User: The target is a bacterial DUF695 domain-containing protein: MSEKWNTLTSDNWTFCQYKSLKLKAFISLGGTPDQDIVYYVTCTDLEDKKDFFQTEYPELLHALEDINKRYGHWPLADLRAPDEEDAGCGSCSAH
The starting antibody Fv, numbered sequentially along each chain, is: VH: EVQLVESGGGLVQPGGSLRLSCAASGFTFSTYNMSWVRQAPGKGLEWVSVIFTGGYTRYADSVKGRFTISRHNSKNTLYLQMNSLRAEDTAVYYCARVRTSLDVWGQGTTVTVSS VL: DIVMTQSPSFLSASVGDRVTITCRASQGVDDQFLAWYQQKPGKAPKLLIYAADRLESGVPSRFSGSGSGTEFTLTISSLQPEDFATYYCQQLSKRFAITFGQGTKLEIK

This is the structural model for those sequences.
């Protein structure tokens, strides 16, 4: 269990997200119609009902720079922790 | 706990169709890419398809044009529609959650394509 | 497509041995997209190593990964009886094509 993460890095972006009171921000892989992979920076509500912001980057480094600049002041959550309150549909069980 | 449970496997004749489902629980389904991977009896793992959070899809050449991956985020369910089935499609089909790798797998559902 | 070739295809070793399995890619692979899986008979695969050298949560520390570019290794530092399994490497390419190595079956003497 990692407890030392403060910002998103190349080591943790797949299992950490920034969270505020009502919103979360994270990096994910995306695909384009041209079949190249990209990195999405997404900000959405905690229940995934509405995307507030999404930008794509061809390089992870650029996605990291953007998300840390925009959301780095939010607490960073480690989703690998075996915590039941964030698991399941609707984000209510272990994480 | 994070779980993926596949269903819909069975026996089907060549040229037939089958729809697989994968029920997800224990995580926020809509924020993850999802994939199907298959394993023919006694053989290794073969990637089949992926669907991204944005809805784009990718397929292995061996199934392109015959299989369709889809998802229903409000039902936490991933699907694989398999048409024009062939004997070589016989396999255990696994549902998997994608980060940069396949970090959570279901236990699989068996598809047998036989005359 | 990137072809992943594992060696050896079959390995027999004793408890306590150090075991190394190699995966070679036909083209350069971004190591953040290189993974290793363990599969026991009748079970689904289980992620061991992601990003070439990062240990997945809950995986024993005797497992490690290394490598970059076209050559990657999975090492078990002190083989245990429960490590009998087939091991697969996997890459995800820039074009989001996922390929697995053919597998390495590890048998305990």
């Amino acid at each position: 269990m990692s407890e030392k993460w403060n910002t998103l890095t190349s080591d943790n972006w797949t299992f950490c997200q920034y969270k505020s009171l009502k919103l979360k921000a994270f990096i994910s892989l995306g695909g384009t119609p041209d079949q190249d992979i990209v990195y999405y920076v997404t900000c959405t509500d905690l229940e995934d009902k509405k995307d507030f912001f999404q930008t794509e980057y061809p390089e992870l480094l650029h996605a990291l720079e953007d998300i840390n600049k925009r959301y780095g002041h939010w607490p960073l959550a480690d989703l690998r922790a075996p915590d039941e309150e964030d698991a399941g549909c609707g984000s209510c069980s272990a994480h | 706990e994070v779980q993926l449970v596949e269903s819909g496997g069975g026996l089907v004749q060549p040229g037939g169709s089958l729809r697989l489902s994968c029920a997800a629980s224990g995580f926020t389904f809509s924020t993850y890419n999802m994939s199907w991977v298959r394993q023919a009896p006694g053989k290794g793992l073969e990637w089949v398809s992926v669907i991204f959070t944005g809805g784009y899809t990718r397929y292995a050449d061996s199934v392109k044009g015959r299989f369709t991956i889809s998802r229903h985020n409000s039902k936490n369910t991933l699907y694989l529609q398999m048409n024009s089935l062939r004997a070589e499609d016989t396999a255990v089909y696994y549902c998997a959650r994608v980060r940069t790798s396949l970090d959570v797998w279901g236990q699989g559902t068996t598809v047998t394509v036989s005359s | 497509d990137i072809v992943m070739t594992q060696s050896p295809s079959f390995l027999s070793a004793s408890v306590g041995d150090r075991v190394t399995i190699t995966c070679r890619a036909s083209q350069g692979v971004d190591d953040q997209f290189l993974a290793w899986y363990q599969q026991k008979p009748g079970k689904a695969p289980k992620l061991l190593i992601y990003a070439a050298d990062r240990l997945e949560s809950g995986v024993p520390s005797r497992f490690s990964g290394s490598g970059s570019g076209t050559e990657f290794t999975l090492t078990i530092s002190s083989l245990q009886p429960e490590d009998f399994a087939t091991y697969y490497c996997q890459q995800l390419s820039k074009r989001f094509a996922i390929t697995f190595g053919q597998g390495t079956k590890l048998e305990i003497k």
Every structure and binding outcome here comes from prediction, and none from measurement.

What does heavy G54->N do?

Advisor: Predicted affinity is essentially unchanged. Heavy G54, in CDR-H2, has no consistent contact, while asparagine rests against target Y40 and hydrogen-bonds to it. The added contact brings no clear benefit, so the starting design remains the parent, the best design so far.

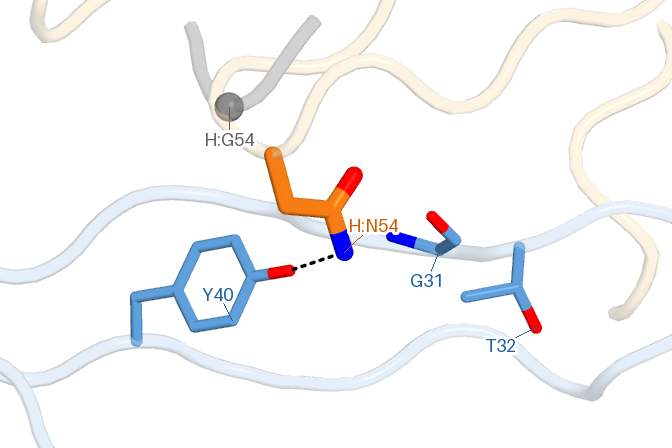
Heavy G54->N, with the old residue in gray, the new one in orange and target G31, T32 and Y40 in blue. Dashes in these pictures mark polar contacts in a single prediction; the description keeps to bonds found in a majority of the models.

User: What about light Q32->Y + F33->L?

Advisor: This mutant is predicted to bind more weakly and is set aside. In the parent's CDR-L1, Q32 hydrogen-bonds to target W13 and Y39, and F33 lies against target L29 and I37. The mutant cannot be placed reliably, so its contacts are unknown. Losing the amide or shrinking the hydrophobic side chain could each be responsible.

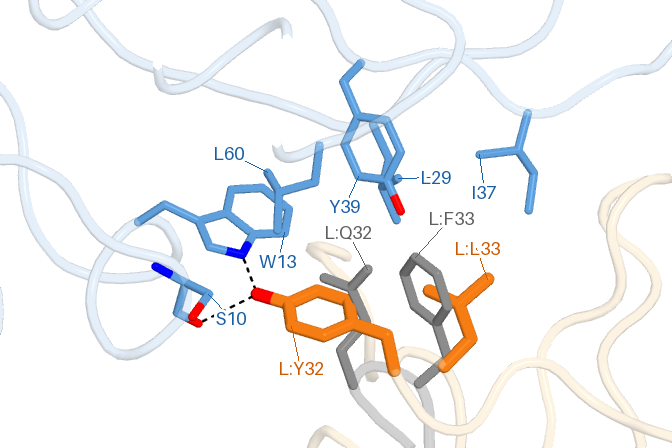
Light Q32->Y + F33->L near target W13, L29, I37 and Y39.

User: And heavy G26->R with light F33->A + L92->I?

Advisor: The predicted effect is negative, and the binding arrangement is uncertain. Heavy G26 has no regular partner, but light F33 and L92 both touch target I37. Alanine removes the aromatic ring and isoleucine moves a branch, which may loosen that hydrophobic cluster, though no substitution is isolated. The parent stays.

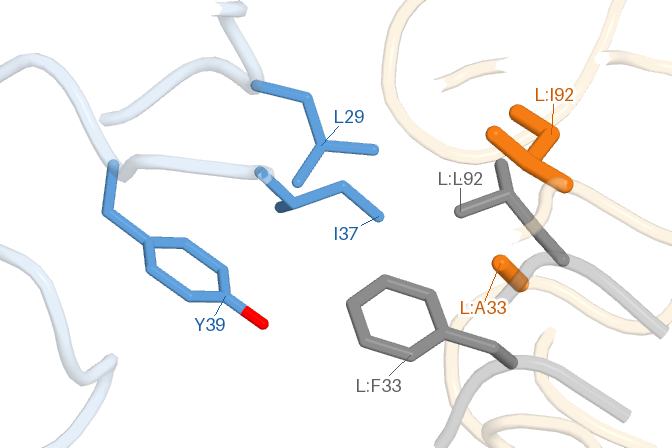
Light F33->A + L92->I beside target L29, I37 and Y39.

User: How does heavy R58->K with light K94->L fare?

Advisor: It is inferior by the score and is dropped. Heavy R58 hydrogen-bonds to the backbone of target T32 and leans on Q35, and the shorter lysine may not reproduce that. Light K94 pairs with target I37 backbone to backbone, which leucine could in principle also do. With no dependable model of this complex, the cause remains open.

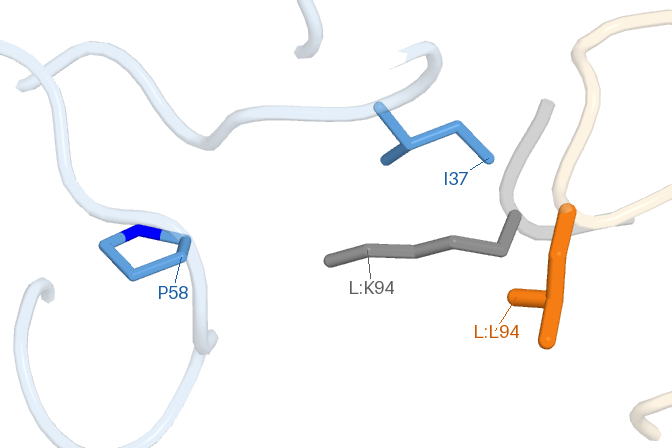
Light K94->L with target I37 and P58.

User: What happens with heavy F52->H?

Advisor: Predicted affinity is lower, so phenylalanine stays. Heavy F52 covers target G30 and G31, where the lack of side chains lets a flat ring approach the strand closely. The smaller, more polar histidine probably suits that surface less well, although the mutant's position is too uncertain to show it.

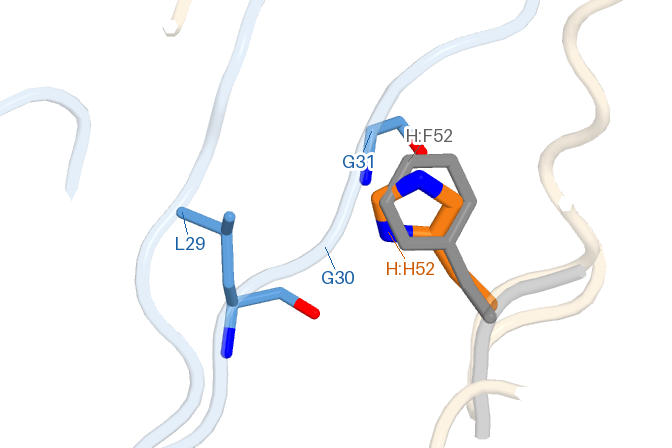
Heavy F52->H next to target L29, G30 and G31.

User: What about heavy S30->R + G54->N with light Y50->D?

Advisor: The combination is computed to be favorable and becomes the parent. Heavy S30 only grazes target D48, whereas arginine lies along it, hydrogen-bonds to its backbone and to T44, and forms a salt bridge with D51. Heavy N54 bonds to target Y40 and the G31 backbone.

At light 50, a framework position, aspartate gives up tyrosine's contact with target F15 and hydrogen bond to R80, and just brushes T14. Nearby, light R54 trades its salt bridge with target D11 for hydrogen bonds to the D11 backbone and T14, and light Q32 reaches the S10 backbone. Heavy G54->N is neutral alone, so the gain presumably needs at least one of the other substitutions.

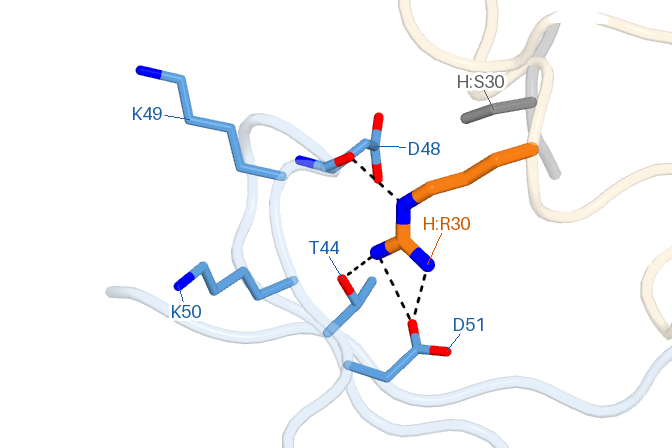
Heavy S30->R among target T44, D48, K49 and D51.

User: What does heavy R30->K do to this parent?

Advisor: The predicted effect is about neutral, and arginine is retained. Lysine keeps the contact with target D48 and the bond to its backbone, but loses T44 and D51. Those interactions therefore seem to add little.

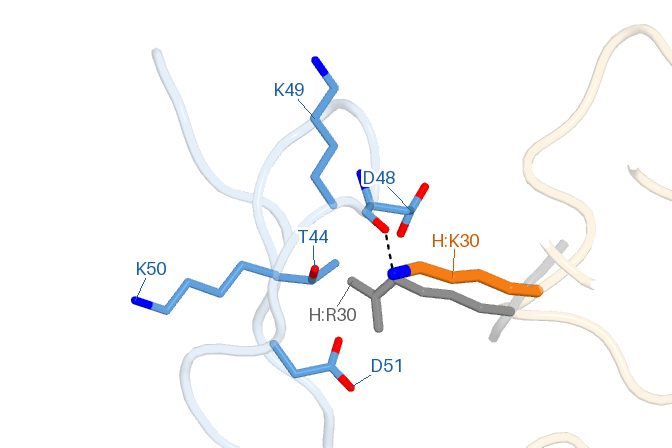
Heavy R30->K facing target T44, D48 and D51.

User: And heavy T31->D?

Advisor: This mutant is predicted to bind much more tightly and takes over as the parent. In CDR-H1, threonine simply touches target F26. Aspartate keeps that contact and adds a salt bridge to K24 on the same strand, the likely source of the gain. The improvement comes even though heavy T28 lets go of target D48 and heavy R30 loses its bridge to D51.

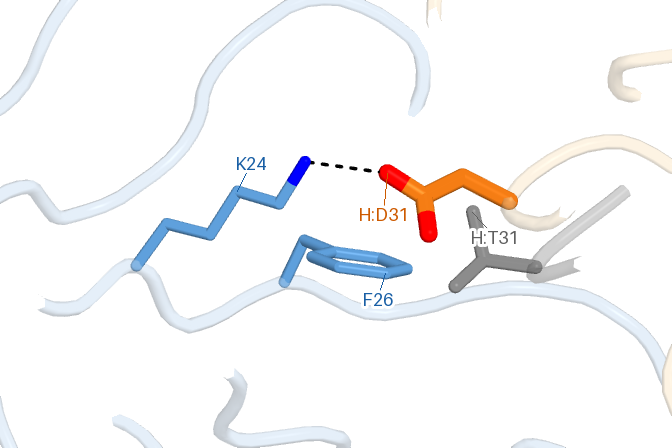
Heavy T31->D alongside target K24 and F26.

User: What is the result of heavy N33->T + F52->Y + Y56->Q?

Advisor: The set is computed to be unfavorable and is not kept. Like asparagine, heavy T33 bonds to the backbone of target L29. Heavy Y52 still covers target G30 and G31 and adds L29, while heavy Q56 follows G31, T32 and P33 as tyrosine does. Heavy T28 and R30 even regain their lost partners. The contacts do not explain the decline, though glutamine may fit against proline less well than a ring.

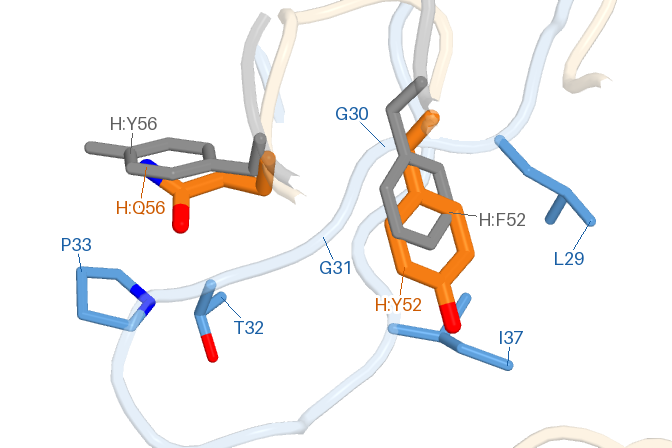
Heavy F52->Y + Y56->Q along target L29 through P33.

User: What if the substitution is heavy R30->S?

Advisor: Predicted affinity stays about level, and the parent is unchanged. Serine abandons target D48 and only skims K49, and heavy N54 sits less closely against target Y40. Heavy D31 gains a salt bridge to target K49, which may compensate. With D31 present, position 30 appears not to need a positive charge.

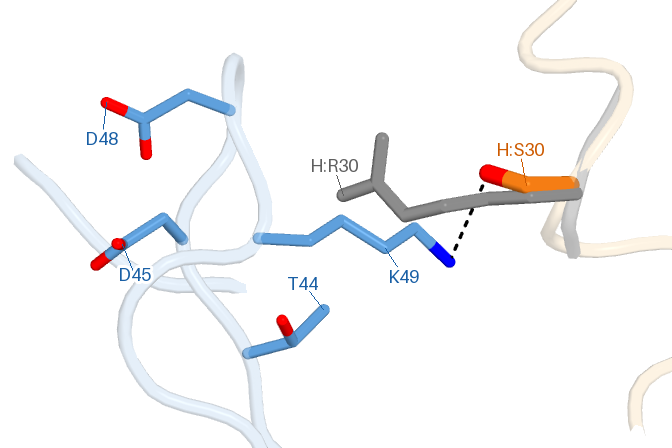
Heavy R30->S near target T44, D48 and K49.

User: How about heavy D31->N + Y56->H?

Advisor: The predicted effect is strongly negative, so the parent stands. Heavy N31 still touches target F26 and gains a hydrogen bond to D48, but the K24 salt bridge disappears. Heavy H56 keeps target T32 and P33 and loses G31. Renewed contacts from heavy T28 and R30 do not make up for this. Since asparagine is nearly an uncharged aspartate, the result fits a need for charge at 31, although histidine may share the blame.

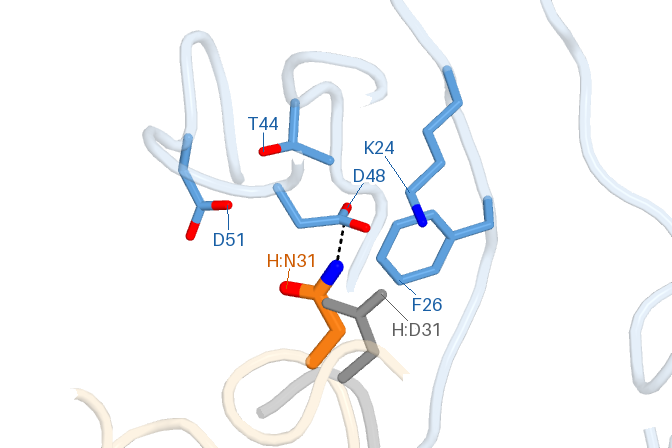
Heavy D31->N with target K24, F26 and D48.

User: What comes of heavy R58->Y + R99->A?

Advisor: The mutant is superior by the score and is the new parent. In CDR-H2, tyrosine keeps arginine's bond to the target T32 backbone and its contact with Q35, gives up the bond to the Q35 backbone, and adds contact with G31. In CDR-H3, alanine touches target T14 as arginine does.

Light F96 now hydrogen-bonds through its backbone to target Q35, while light R95 loses a salt bridge to D36. The target loop may settle better against an aromatic ring, or shedding a long, underused arginine at 99 may help. The two effects cannot be separated.

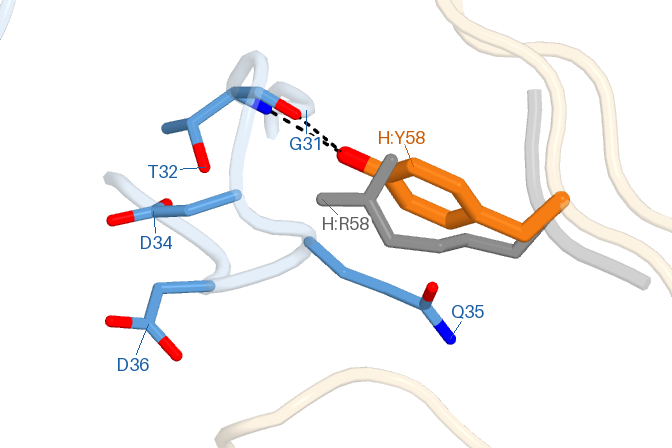
Heavy R58->Y beside target G31, T32, Q35 and D36.

User: What about heavy D31->T with light R54->K + R95->K?

Advisor: Predicted affinity is far lower, and the mutant is discarded. Heavy T31 touches target F26 and D48. It removes the like-charge proximity to D48, but also the K24 salt bridge. Light K54 forms a salt bridge with target D11 in place of arginine's contacts with the D11 backbone, T14 and F15. Light K95 preserves the contacts with target D34 and Q35. Given the large effect of heavy T31->D alone, its reversal is the leading suspect.

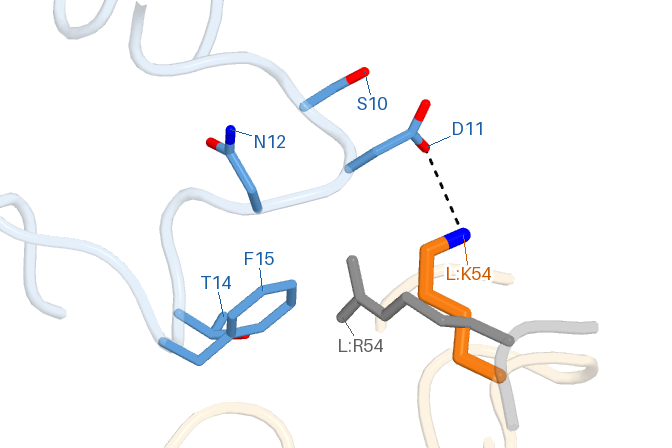
Light R54->K near target D11, T14 and F15.

User: And heavy Y58->L + T100->Y with light F96->Y?

Advisor: It is predicted to bind much more weakly, with no trustworthy placement, so the parent is kept. Leucine cannot make heavy Y58's side-chain bond to the target T32 backbone. Tyrosine could crowd target W13, which the small heavy T100 touches, and light Y96 adds a hydroxyl to a ring that meets hydrophobic target I37. Any of these might matter.

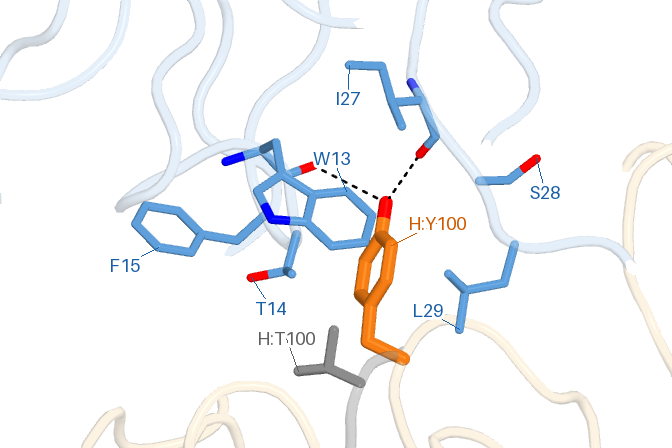
Heavy T100->Y by target W13, T14 and F15.

User: What does heavy D31->T + N33->H + N54->E give?

Advisor: The predicted effect is negative, and the substitutions are not adopted. Heavy T31 touches target D48 but loses K24 and F26. Heavy H33 keeps the bond to the target L29 backbone, and heavy E54 keeps those to G31 and Y40 while adding contact with G30. The antibody also shifts: heavy R30 moves from target D48 toward the E47 backbone, heavy F52 leaves L29, and light K94 finds a salt bridge with E59. Losing K24 is again a plausible cause, but the shift blurs the attribution.

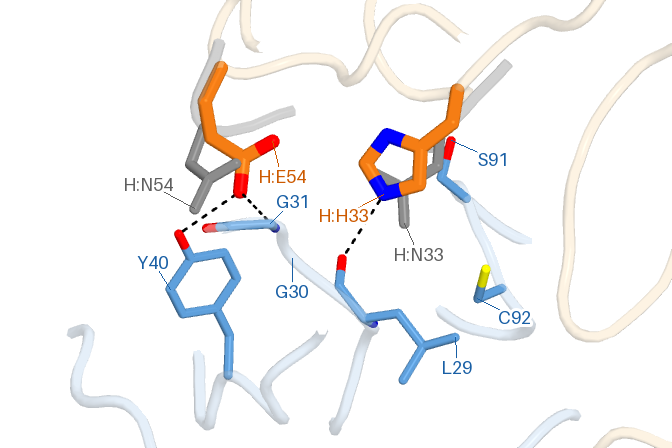
Heavy N54->E + N33->H near target L29, G30, G31 and Y40.

User: Which design is best overall, and what does this target want?

Advisor: The best carries heavy S30->R + T31->D + G54->N + R58->Y + R99->A and light Y50->D. It is predicted to bind much more tightly than the start, with a confidently modelled interface.

Its sequence is: VH: EVQLVESGGGLVQPGGSLRLSCAASGFTFRDYNMSWVRQAPGKGLEWVSVIFTNGYTYYADSVKGRFTISRHNSKNTLYLQMNSLRAEDTAVYYCARVATSLDVWGQGTTVTVSS VL: DIVMTQSPSFLSASVGDRVTITCRASQGVDDQFLAWYQQKPGKAPKLLIDAADRLESGVPSRFSGSGSGTEFTLTISSLQPEDFATYYCQQLSKRFAITFGQGTKLEIK

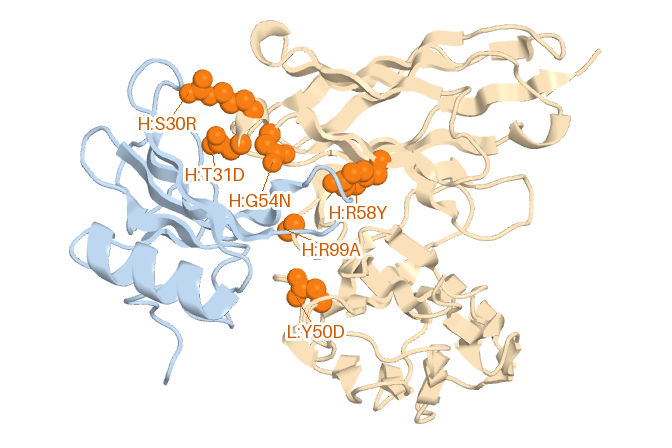
The final complex, with the target pale blue, the antibody pale orange and side chains that differ from the start as orange spheres.

Most clearly, the predictions favor aspartate at heavy 31, pairing with target K24 beside F26, even with the like-charged D48 nearby. They also favor aromatic rings at heavy 52, 56 and 58 along target L29 to Q35, with heavy N33, N54 and Y58 hydrogen-bonding to the backbone there. Among those rings, only F52 is tested alone.

On the light chain, the favored design keeps F33 and F96 against target I37, backbone bonds from K94, R95 and F96 to the D34 to I37 loop, and polar Q32 and R54 toward target D11 to F15. Heavy A99 and T100 meet target T14 and W13 with small side chains. These preferences rest on combined substitutions and are less certain. Heavy 30 is tolerant, with lysine or serine each comparable to arginine.

The predictions argue against removing the charge at heavy 31 or putting histidine at heavy 52 and, more tentatively, against shrinking light F33 or enlarging heavy T100. Extra contacts alone do not ensure higher predicted affinity.